# Tuning a minibinder against a Duganella protein

The target is the colicin D immunity protein domain-containing protein of Duganella radicis, possibly just one domain of it: MSNQKSDWRERIMRTAFDKFSYLIGLFLRQQLSAQEFSGTFINQFLDEKEPLPEPLFLLLDELFGDADSFTTDQGLLAENPGFYLDEKGLEAKTRDILRRMQMWHTRSQDAVEAMRQFEKIEGVEEQQILDWIAEGRT

The starting binder is a 65-residue minibinder with two helices: MSPIEWAAFEIDGYYEFYREKAGDLRRNVSDKGERKRQVREAKEEYRRRVNFVLPFAAYLIRQQQ

Folding the sequences together gives this model.
Amino acid sequence: MSNQKSDWRERIMRTAFDKFSYLIGLFLRQQLSAQEFSGTFINQFLDEKEPLPEPLFLLLDELFGDADSFTTDQGLLAENPGFYLDEKGLEAKTRDILRRMQMWHTRSQDAVEAMRQFEKIEGVEEQQILDWIAEGRT
Amino acid sequence: MSPIEWAAFEIDGYYEFYREKAGDLRRNVSDKGERKRQVREAKEEYRRRVNFVLPFAAYLIRQQQ
Repeated sequence: MSNQKSDWRERIMRTAFDKFSYLIGLFLRQQLSAQEFSGTFINQFLDEKEPLPEPLFLLLDELFGDADSFTTDQGLLAENPGFYLDEKGLEAKTRDILRRMQMWHTRSQDAVEAMRQFEKIEGVEEQQILDWIAEGRT
Repeated sequence: MSPIEWAAFEIDGYYEFYREKAGDLRRNVSDKGERKRQVREAKEEYRRRVNFVLPFAAYLIRQQQ
């Protein structure tokens, strides 16, 4: 039986999903500024050594663009509406990404089980399988 | 190869190409505005290719029934 504290820490910090969820959570709970979050997120995403599951990569890839668009320069914000993000804009984008990450994470096991059982269970429509393949990519 | 297997194979290829392209752009294009535009363009191309393949796979499945 493994140490419960060690299992908890390992579970939180082991998967890419858990590491990015933790970092995003720090920002959304106001434990990091937008400037601290955006810089840390960009570096962590570029430095991630584990292969990311494709749907997770695409969500974090979207957030990368948002983090890269963050600025404190009021001139850039005023002159380029919709191109750059201030702190509230980044927070809104980040909250949306976390929500979608959590939804994907919840569904991922159901999709994998359906695909593993496709050969065994009549009634799973091929369109449903195509929809799972497309998830996050369109 | 079944239509589902074919679609998964093609889309994995489009994904890998986009992932590598986006990483390359982010490391090598220093101008933030230009970097953002080029990544956006590469991602739109990826989406177009996926959106082309999925309906065709669905069509092929219907032809087998």

The target site is mostly helical, mixing acidic residues (E54, D61, D68) with hydrophobic ones (F57, L58, F64, L130, and F83 in a loop). Structures and binding outcomes here are all computed, with no affinity measurements behind them. Each step mutates the running best, initially the starting binder, and is compared with it.

## Step 1: R26Y

What happens when tyrosine replaces this helix 1 arginine?

Prediction: Affinity falls sharply. Binder R26 forms a salt bridge with target D61 and rests against F64, while the variant cannot be placed reliably. Losing the charge pair probably matters in this setting. The starting binder stays.

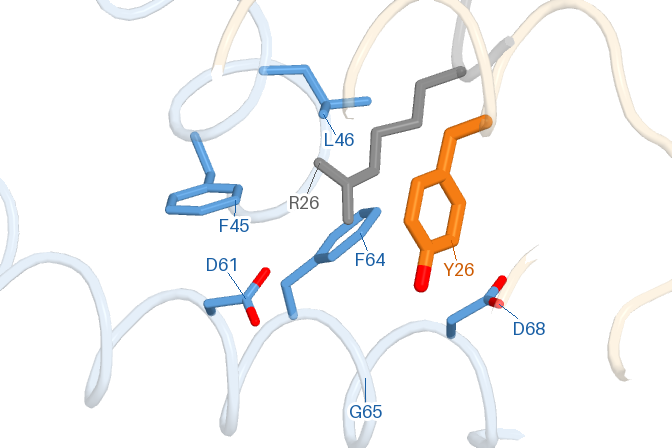
R26Y near target D61 and F64, with the old side chain gray, the new one orange and target residues blue. These views use one predicted model apiece and draw its polar contacts as dashes; the text follows the consensus of the predictions, so the two can differ.

## Step 2: Y15K, Y18F, R47F

How do two helix 1 mutations fare alongside one in helix 2?

Prediction: They greatly weaken binding and are dropped. Binder Y15 lies against target E54, F57 and L58, Y18 hydrogen-bonds to D61, and R47 only grazes R137 and T138. Lysine removes an aromatic surface and F18 lacks a hydroxyl, but with no dependable pose, the blame cannot be assigned.

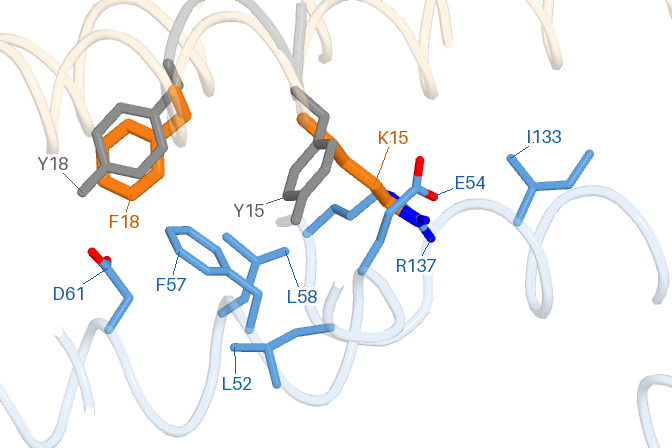
Y15K and Y18F overlaid on the earlier pose, near target E54, F57 and D61.

## Step 3: A58S

What does adding a hydroxyl late in helix 2 do?

Prediction: The mutation is helpful and joins the running best. Binder A58 hardly reaches target Q127 and L130, whereas serine hydrogen-bonds to Q127. That bond may explain the gain, although binder Y46 loses contact with target R137.

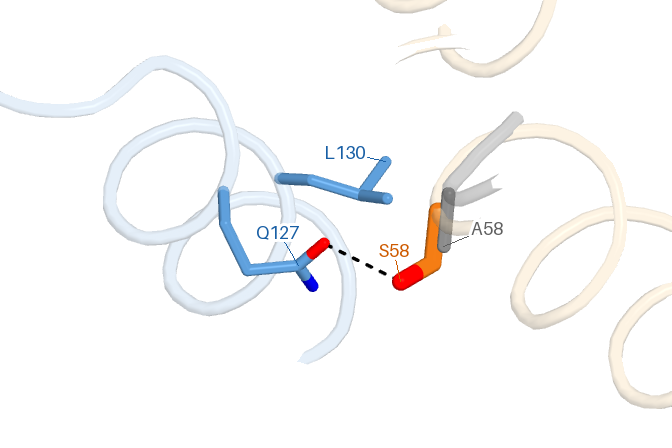
A58S beside target Q127 and L130.

## Step 4: R26N

How does a shorter, neutral side chain fare here?

Prediction: Binding weakens severely, so arginine stays. Binder R26 engages both the backbone and the charge of target D61, and touches F64. Asparagine probably lacks the reach and charge to substitute, and no reliable pose emerges.

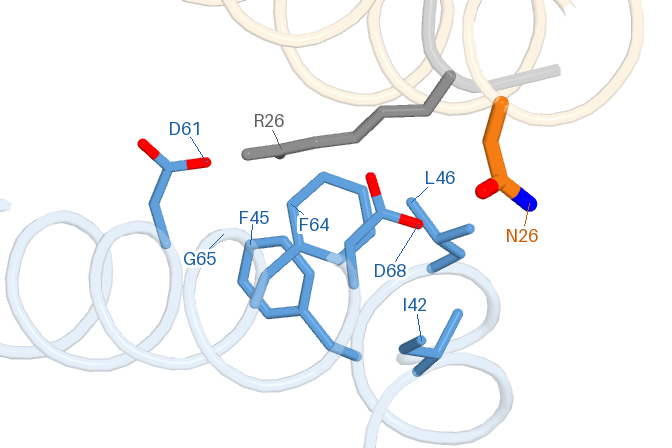
R26N near target D61, F64 and D68.

## Step 5: I11D

What follows from putting an acid at this helix 1 position?

Prediction: It is very harmful and is discarded. Binder I11 only brushes target I133 and R137, which does little to explain why the variant has no convincing pose. A charge beside hydrophobic I133 may be costly despite the nearby arginine.

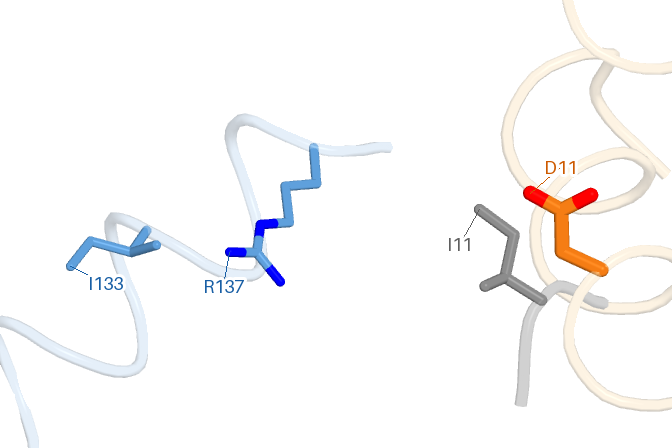
I11D beside target I133 and R137.

## Step 6: D12S

What if the neighboring aspartate becomes serine?

Prediction: Affinity rises, and S12 is carried forward. Binder D12 sits close to target E54, another negative charge. Neutral serine scarcely touches E54, so the benefit probably comes from relieving repulsion.

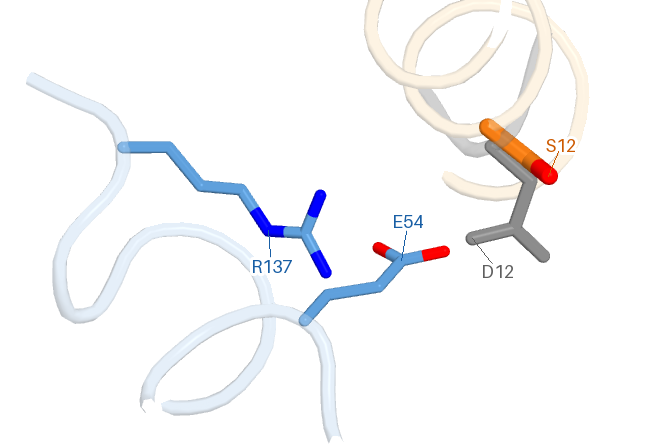
D12S near target E54 and R137.

## Step 7: K36R

What comes of exchanging one basic residue for another in helix 2?

Prediction: Binding weakens, and lysine remains. Binder K36 hydrogen-bonds to target S69 and leans on F83. Arginine does both and also bonds to the F83 backbone, while binder Y18 gains contact with target F57. These contacts do not explain the decline.

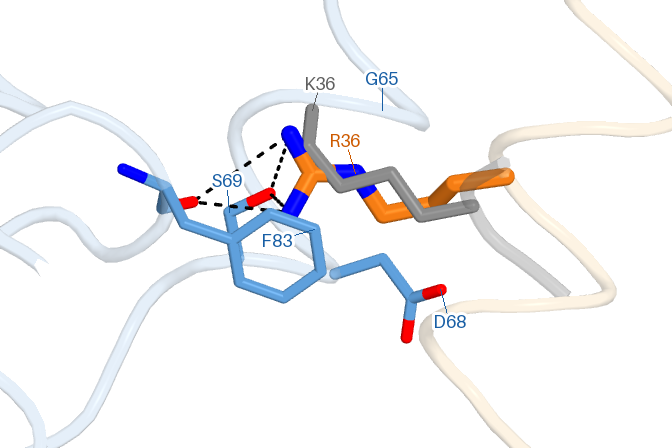
R36 and the lysine it replaces in K36R, beside target S69 and F83.

## Step 8: R26Y

How does this mutation fare with S12 and S58 present?

Prediction: Affinity again falls steeply, leaving the running best unchanged. Tyrosine cannot reproduce binder R26's salt bridge to target D61, and the model finds no trustworthy arrangement.

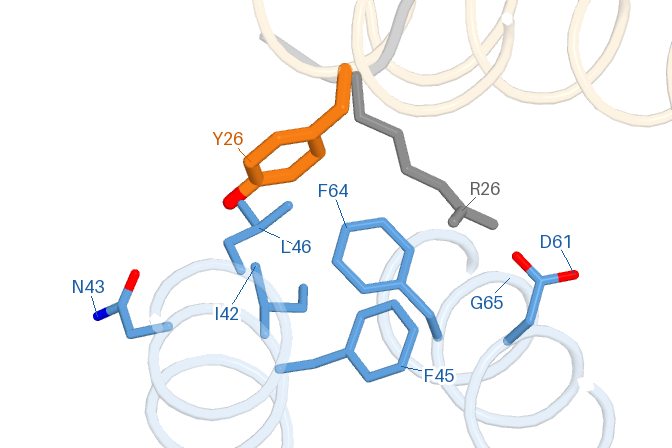
R26Y overlaid on the earlier pose, near target L46, D61 and F64.

## Step 9: R19M, R26Y, K32Q

What happens when three basic residues become neutral together?

Prediction: The trio strengthens binding and becomes part of the running best. The pose shifts. Binder M19 keeps arginine's contact with target F57 and adds F45. Y26 trades D61 and F64 for hydrophobic I42 and L46. Q32, like the lysine, touches target Y84 and bonds to the D68 backbone, but adds the F70 backbone.

Elsewhere, binder Y15 gains target P51 and the L52 backbone, Y18 gains F57, and I4 leaves E126, I129 and L130. The shift may give Y26 a hydrophobic seat it cannot secure alone, but no single mutation earns the credit.

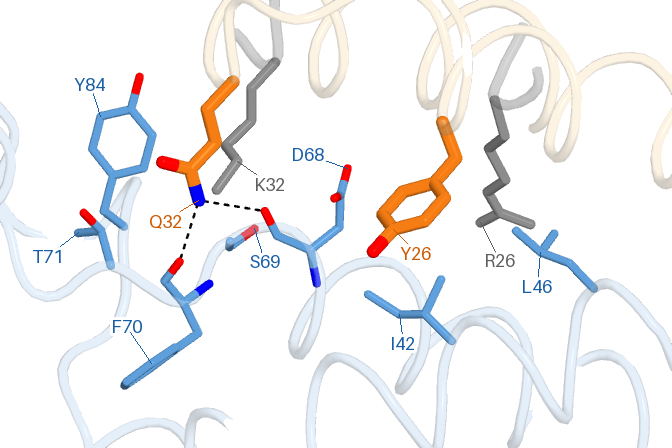
K32Q and R26Y near target I42, L46, D68, F70 and Y84.

## Step 10: R35K

What is the effect of lysine at this helix 2 position?

Prediction: The swap is very harmful and is left behind. Binder R35 lies against target D68 in a salt bridge, and the lysine variant has no reliable pose. Since the charge is conserved, arginine's reach and broad hydrogen-bonding tip probably matter.

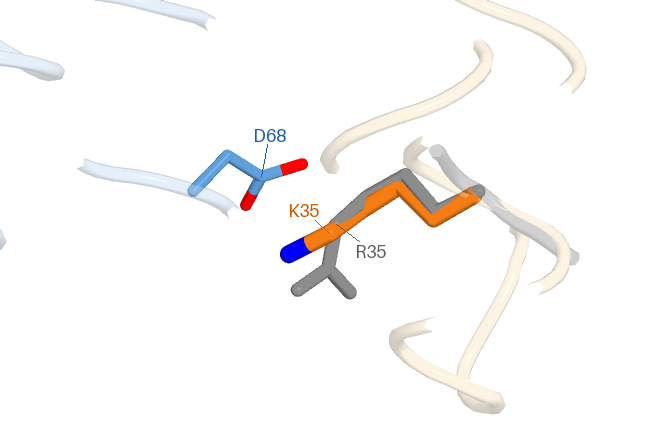
R35K overlaid on the earlier pose, beside target D68.

## Step 11: A8E, Y15L, E16M

How does this helix 1 combination perform?

Prediction: Affinity falls, so none is kept. The pose moves. Binder L15 retains target F57 but loses tyrosine's contacts with P51 and the L52 backbone. Positions 8 and 16 previously lack steady contacts; now E8 grazes target M115, and M16 meets P51, as does S12. Binder K43 loses its bond to the target D61 backbone. The lost interactions may outweigh the new ones.

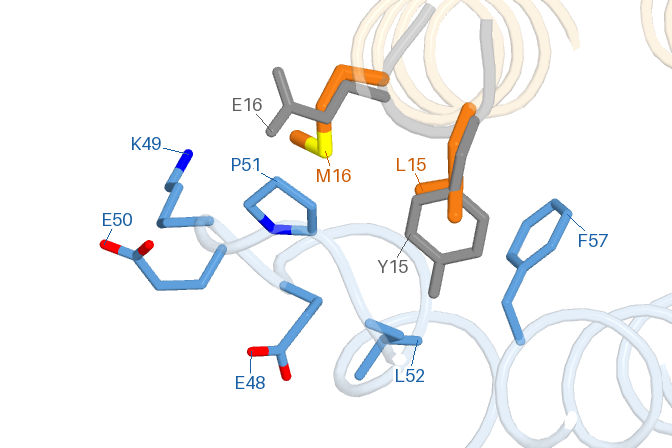
Y15L and E16M near target P51, L52 and F57, with the old binder overlaid on the new pose.

## Step 12: K36L

What does a hydrophobic residue do at position 36?

Prediction: Binding strengthens, and L36 enters the running best. Leucine gives up lysine's hydrogen bonds to target S69 and the F83 backbone, yet still nestles against both residues and adds D68 and Y84. Given the arginine result, this aromatic corner seems to prefer nonpolar packing to a long, charged hydrogen-bond donor.

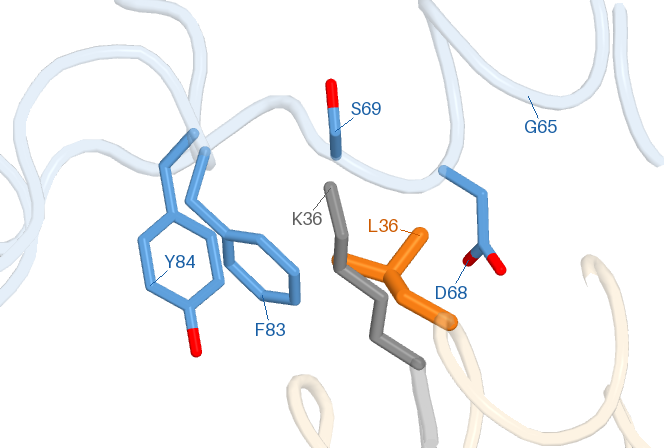
K36L among target D68, S69, F83 and Y84.

## Step 13: Q63E

What does an acid near the binder's C terminus do?

Prediction: It is harmless but brings no clear gain, so Q63 stays. Neither side chain steadily touches the target, which probably explains the indifference.

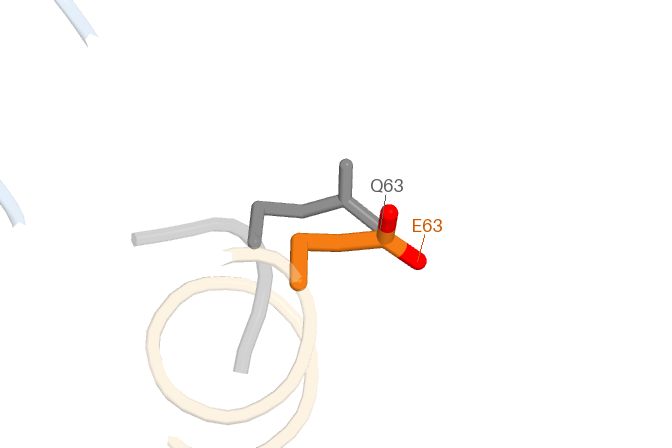
Q63E with the old binder overlaid on the new pose and no target residue close enough to draw.

## Step 14: A8E, R47E, S58E

How do three added glutamates affect binding?

Prediction: Affinity is about the same, and the set is not adopted. Binder A8 touches target W132, while E8 has no steady partner. Positions 47 and 58 have none before or after, so S58's bond to Q127 is already gone. Binder K43's bond to the target D61 backbone and Y46's packing against E54 also lapse, apparently at little net cost.

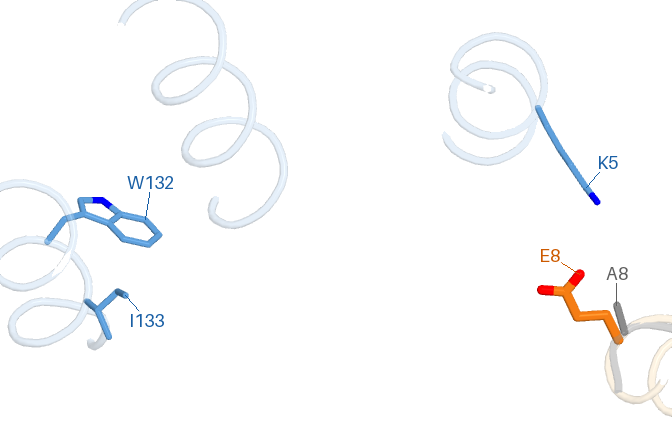
A8E near target W132 and I133.

## Step 15: M19S, Q32M, R37Y

What results from these mutations across both helices?

Prediction: They weaken binding drastically and are set aside. Binder M19 covers target F45, L46 and F57, Q32 bonds to the D68 and F70 backbones, and R37 merely skims F83. Serine offers little hydrophobic surface and methionine lacks glutamine's amide. Either could matter, but the mutations are not separated and the pose is uncertain.

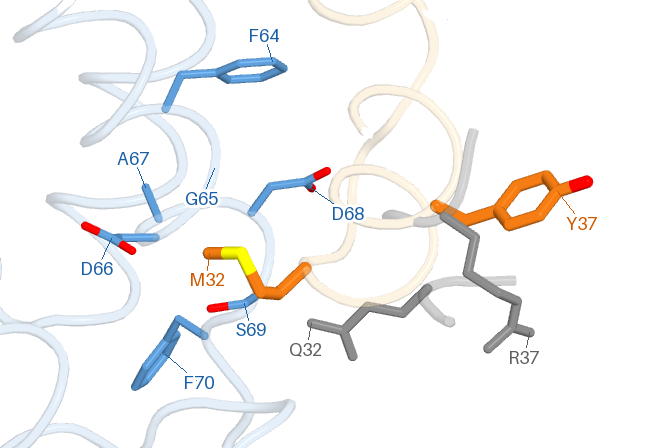
Q32M and R37Y overlaid on the earlier pose, near target D68, S69 and F70.

## Step 16: Y15L

What does this mutation do alone?

Prediction: It is harmful, so tyrosine stays. Binder L15 holds target F57 but loses P51 and the hydrogen bond to the L52 backbone, suggesting that both ring and hydroxyl contribute. Elsewhere, binder L54 gains target R137, and Y46 loses its packing against E54.

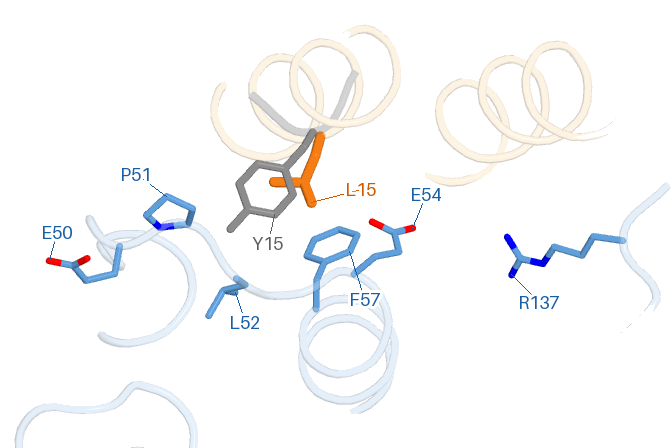
Y15L near target P51, L52 and F57.

## The final design

The overall best carries D12S, R19M, R26Y, K32Q, K36L and A58S: MSPIEWAAFEISGYYEFYMEKAGDLYRNVSDQGERLRQVREAKEEYRRRVNFVLPFASYLIRQQQ

It is predicted to bind far more strongly than the starting binder, with a confidently modelled interface.

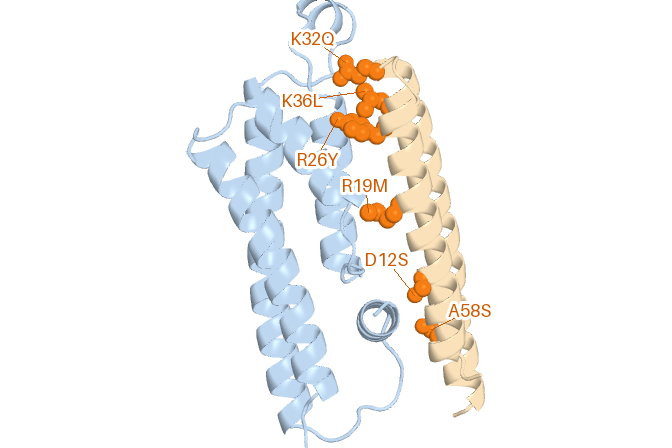
The final complex, with the target pale blue, the binder pale orange and side chains that differ from the start as orange spheres.

## What this target wants

On binder helix 1, the predictions favor tyrosine at 15 for target P51, F57 and the L52 backbone, nonpolar I11 against I133, and a neutral residue at 12. They favor hydrophobic M19 and Y26 over target F45, F57, I42 and L46, though only as a package with Q32, whose amide binds the D68 and F70 backbones.

On helix 2, they favor arginine at 35 for target D68 and leucine at 36 against F83 and Y84. Binder Y18 and K43 engage target D61, R27 pairs with D47, and Y46 bonds to E54, although none is tested alone. Binder positions 8, 47, 58 and 63 appear tolerant in the final pose.

The predictions argue against acids at binder 11 or 12, leucine at 15, lysine at 35, arginine at 36, and replacing the original R26 on its own with tyrosine or asparagine.